User: The target is a (2Fe-2S) ferredoxin from Methylobacterium: MSKAEVTKRGPVKGTAKGTAKAATAPFAEIVMVCAKCAKRQGIGAKAVRGGLRRALKADRRGRKVRVVETGCLGLCPKRSLTLATAGSLGAGRLLVLDPALEPAAMLDALLPGRNPGALP
The starting minibinder is: STLEEIKREVAEIVKNAKDDGEIIKKVRELIKKYPDNKGIVAGLVAKELLQQGNEKLAEEVVKMFS
Where do they meet?

Reply: Binder helices 3 and 4 cover target strand residues I30, M32, R66, V68 and T70, the G71–L73 loop, and helical A86, L89 and G90. Binder helix 1 reaches target G90 and G92. All structures and effects here are computed predictions, and real binding may differ.

User: Does G43N damage the interface?

Reply: Binder G43, in helix 3, grazes target M32, A86 and L89. Yes, binding likely suffers badly. No reliable pose emerges, suggesting asparagine has no room here.

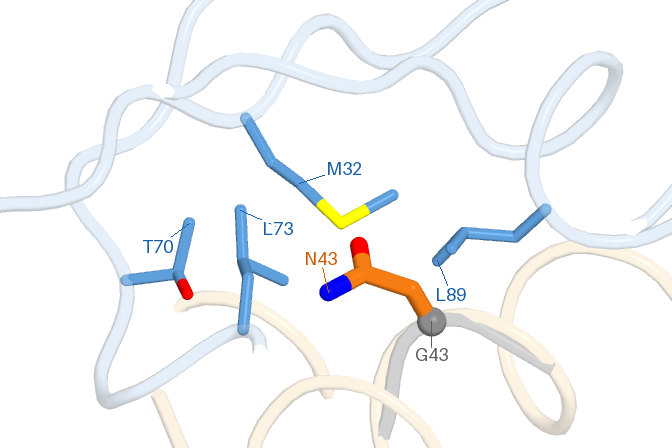
G43N overlaid on the parent's pose near target M32, T70, L73 and L89, with the old residue gray, the new orange and the target blue. Dashes in these pictures mark polar contacts in a single prediction; only those that persist from model to model count as bonds in the text.

User: Does L3M make the binder stickier?

Reply: Binder L3, in helix 1, rests against target G92. Yes, it is predicted to be stickier, and this mutant becomes the parent. Methionine keeps that contact while binder L50 gains target E29, so its flexibility may help the binder settle.

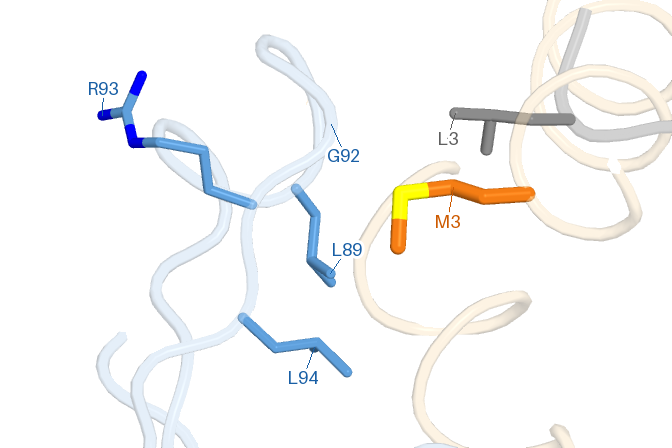
L3M beside target L89, G92, R93 and L94.

User: Would K7I, I40W and L50F together disrupt binding?

Reply: Binder K7 hydrogen-bonds to target G90's backbone; in helix 3, I40 meets target L73 and L50 covers target A28–I30. Yes, predicted binding is severely disrupted. There is no dependable pose. Losing the hydrogen bond or adding bulky rings could be responsible.

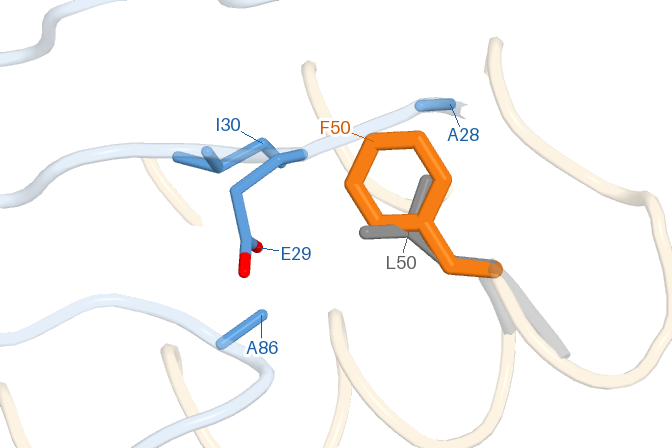
L50F overlaid on the parent's pose near target A28, E29, I30 and A86.

User: Any binding benefit from E5R?

Reply: Binder E5, in helix 1, has no lasting target contact. No benefit or harm is predicted, so the parent stays. Arginine also finds no partner, which probably makes the charge reversal harmless.

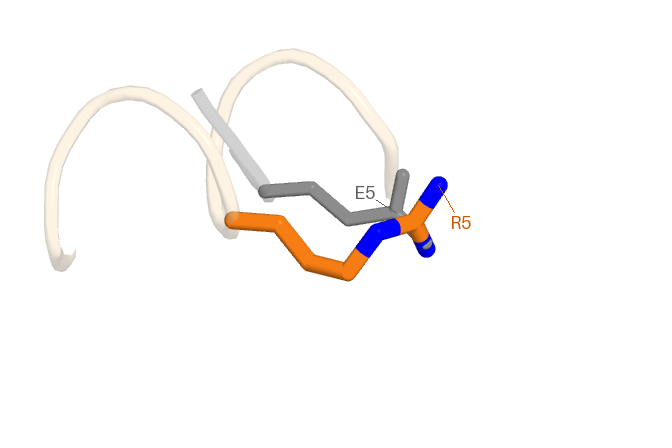
E5R, with no target residue close enough to draw.

User: Does binding get worse or better with N37F?

Reply: Binder loop residue N37 brushes target C72, L73 and G74. Worse, most likely. Phenylalanine makes no stable contact; a small polar residue may suit this turn better.

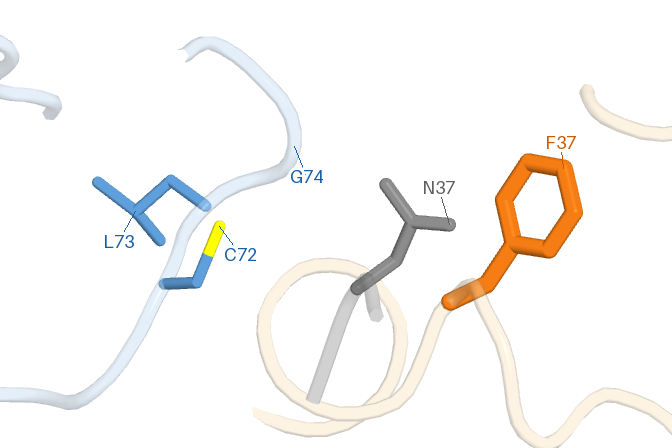
N37F near target C72, L73 and G74.

User: Characterise the effect of K38D, E59D and K63R together.

Reply: Binder K38 skims target G71 and C72; in helix 4, E59 lies against and salt-bridges target R66, and K63 touches target V68. Unfavourable: predicted binding suffers. Binder D38 hydrogen-bonds to target C72's backbone, but the shorter D59 keeps only its salt bridge, and V62 loses target M32. Binder R63 may also repel nearby target R66, though no edit is isolated.

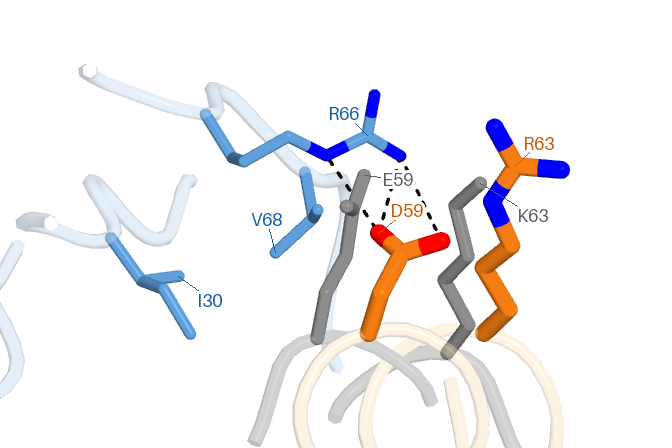
E59D and K63R near target I30, R66 and V68.

User: Does A46F damage the interface?

Reply: Binder A46, in helix 3, lightly touches target I30 and A86. Yes, binding likely suffers greatly. The ring presses on both, but the pose shifts: binder L50 loses target E29 and I30, and binder E55 loses target A28. The ring probably acts as a wedge.

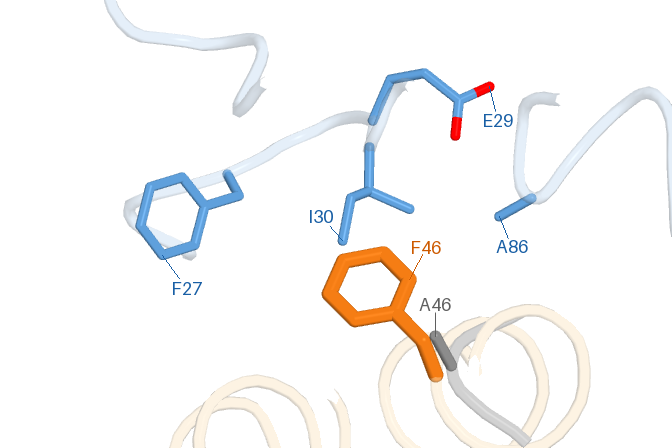
A46F among target F27, E29, I30 and A86.

User: Does K47Y make the binder stickier?

Reply: Binder K47, in helix 3, lies against target A86 and G90. Yes, it is expected to be stickier, and K47Y joins L3M in the parent. Tyrosine keeps both contacts and adds target G87. A flat ring plausibly suits the backbone these small residues leave exposed.

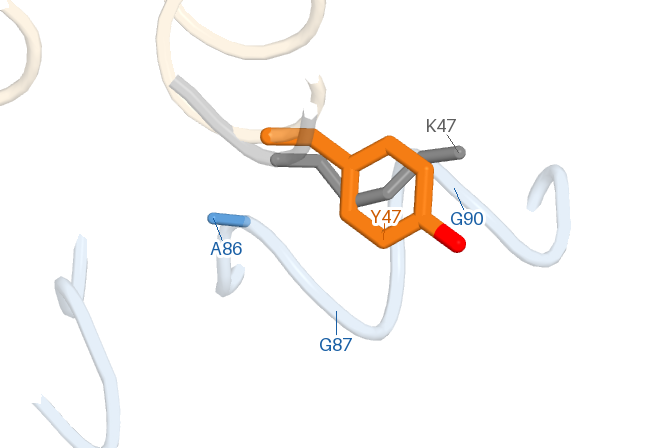
K47Y beside target A86, G87 and G90.

User: Would D36F, G43I and A58V disrupt binding?

Reply: Binder loop residue D36 shares a backbone hydrogen bond with target G74. Binder G43 sits close to target M32, A86 and L89, and A58, in helix 4, grazes target I30. Yes, severe disruption is predicted. No convincing pose forms. Crowding at binder position 43 would fit G43N, though the other edits may contribute.

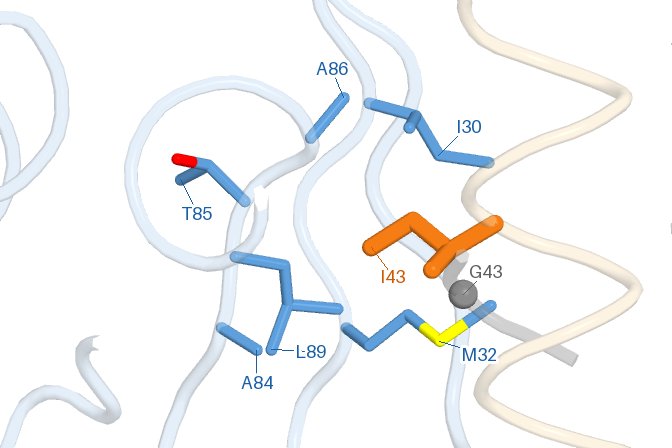
G43I near target I30, M32, A86 and L89.

User: Any benefit from M3Y, Y47Q and L50F?

Reply: Binder M3 touches target L89 and G92, Y47 covers target A86, G87 and G90, and L50 meets target I30. None: the mutant is a large predicted liability. Binder Y3 keeps its contacts, but Q47 retains only target A86, and F50 trades target I30 for A28. Poorer packing at those two positions is a likely cause.

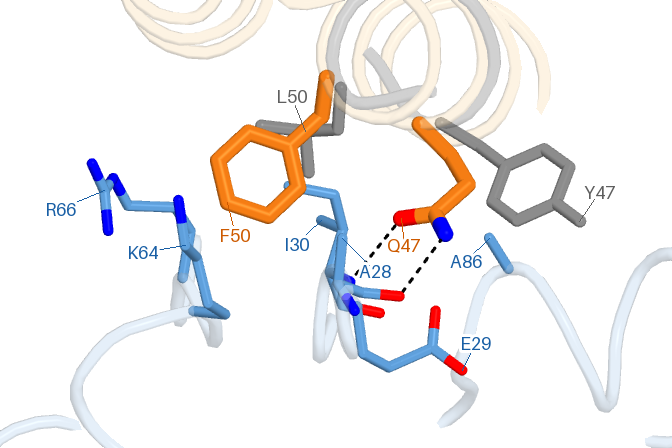
L50F and Y47Q near target A28, I30 and A86, with the parent overlaid on the new pose.

User: Is binding worse or better with D36V?

Reply: Binder D36 has that backbone bond to target G74. Worse, most likely. The bond disappears, and binder K38 loses target G71. Branched valine may disfavour the loop shape that aligns the backbones.

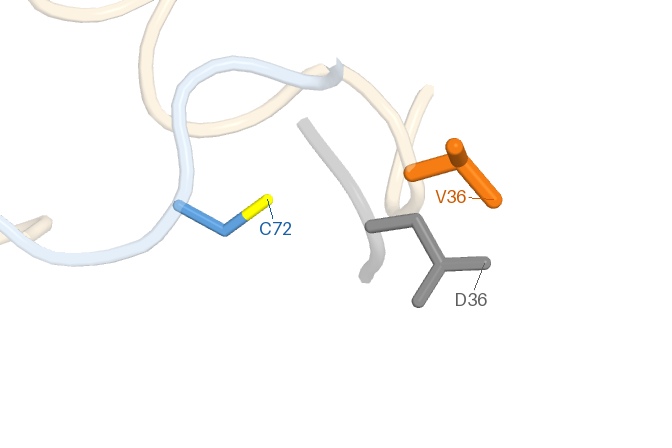
D36V near target C72.

User: Characterise the effect of K56D.

Reply: Binder K56, in helix 4, has no persistent target contact. Neutral: predicted binding is essentially unaltered, and the parent stays. Aspartate makes no steady contact either, which probably explains it.

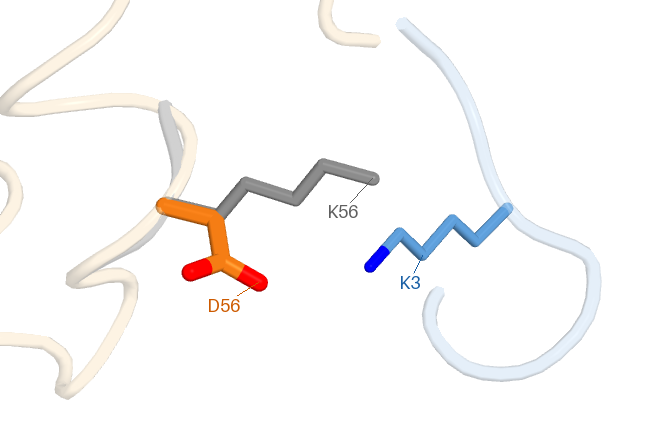
K56D near target K3, with the parent overlaid on the new pose.

User: Do I31V, G39A and K56D together damage the interface?

Reply: Binder I31, in helix 2, and K56 lack stable target contacts; G39, early in helix 3, shares a backbone hydrogen bond with target C72. No, they likely benefit binding, and all three enter the parent.

Binder A39 swaps that bond for packing against target L73, and D56 now salt-bridges target R66. Binder E55 gains a salt bridge and a backbone hydrogen bond with that arginine, and binder S66 bonds backbone to backbone with target G71. Binder M3 and K38 lose their packing on target G92 and G71, respectively. A small hydrophobic contact and better charge pairing may outweigh those losses, but no single edit can take the credit.

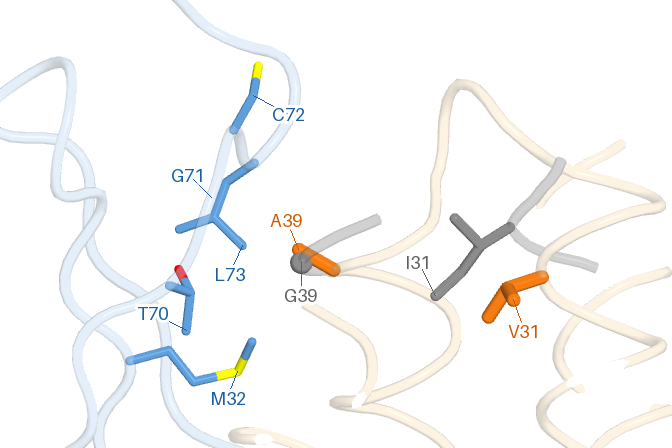
G39A and I31V, with target M32 and T70–L73.

User: Do L50M, K63A and S66F make the binder stickier?

Reply: Binder L50 covers target A28–I30, K63 brushes target V68, and terminal S66 touches target T70 and bonds to G71. No, it is predicted to be far less sticky. The pose shifts, with binder M50 on target F27 and A28, A63 out of contact, and F66 on target M32, V68 and T70. The bond to target G71 goes, binder A39 loses target L73, and binder E55 loses target A28 and its backbone bond to R66. The new hydrophobic contacts may pull the binder out of register.

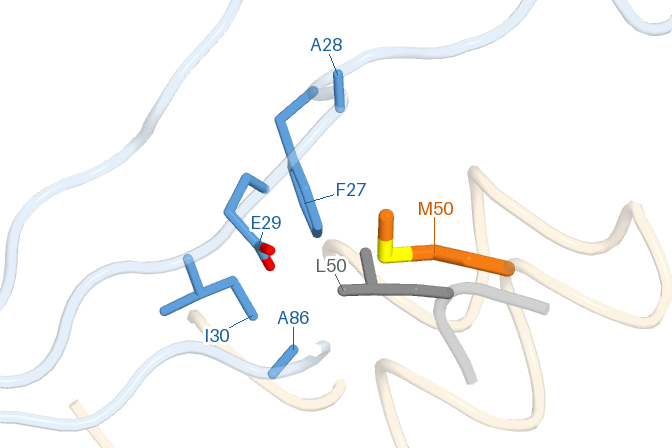
L50M near target F27–I30 and A86.

User: Would G43V, A58L and S66N disrupt binding?

Reply: Binder G43 skims target M32, A86 and L89, A58 grazes target I30, and S66 meets target T70 and G71. Yes, modelled binding is heavily disrupted. Binder V43 presses into target M32, T85, A86 and L89, L58 meets target I30, and N66 bonds to target G71. But the binder moves: its K7, L44 and Y47 lose contacts with target G90, L89 and G87, respectively. Added bulk probably pries it from the target helix.

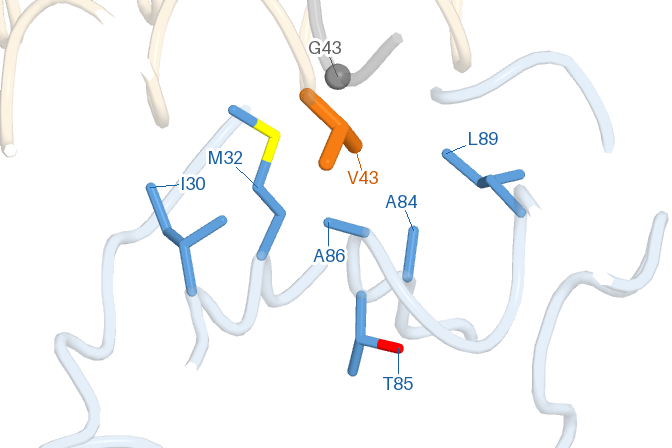
G43V among target M32, T85, A86 and L89.

User: Any benefit from A58L alone?

Reply: Binder A58 only just reaches target I30. None: it is a predicted liability. Leucine meets target F27 in a shifted pose. Binder F65 gains target M32 and V68, and binder M3 regains target G92, but binder A39, L50 and E55 lose target L73, E29 and A28, respectively. Leucine seems too large for the parent's fit.

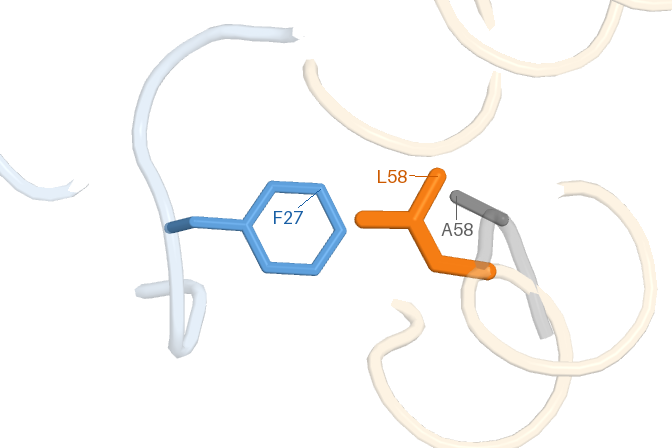
A58L near target F27, with the parent overlaid on the new pose.

User: Which design comes out best, and what does this target want?

Reply: The best carries L3M, I31V, G39A, K47Y and K56D, and is predicted to bind far better than the start, with a confidently modelled interface: STMEEIKREVAEIVKNAKDDGEIIKKVRELVKKYPDNKAIVAGLVAYELLQQGNEDLAEEVVKMFS

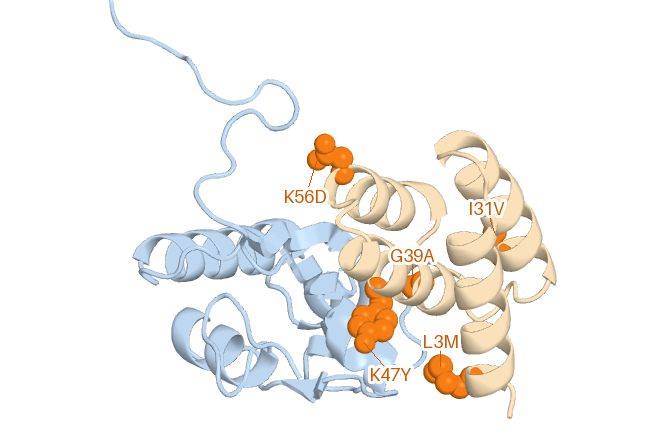
The final complex, with the target pale blue, the binder pale orange and changed side chains as orange spheres.

The predictions favour a close-fitting hydrophobic face: binder A39 on target L73, L44 on target L89, L50 on target A28–I30, and V62 on target I30, M32 and V68. An aromatic ring at binder position 47 suits target A86, G87 and G90, and methionine is preferred to leucine at binder position 3.

Around that face, they favour acidic binder E55, D56 and E59 beside target R66, with E55 also pairing with target K64. Binder K7 and S66 supply hydrogen bonds to the backbones of target G90 and G71.

They disfavour hydrophobic replacements at binder loop positions 36 and 37, and extra bulk at binder G43, A46 and A58. Small residues there appear to let the helices lie close, while larger ones tend to gain local contacts at the expense of the wider interface.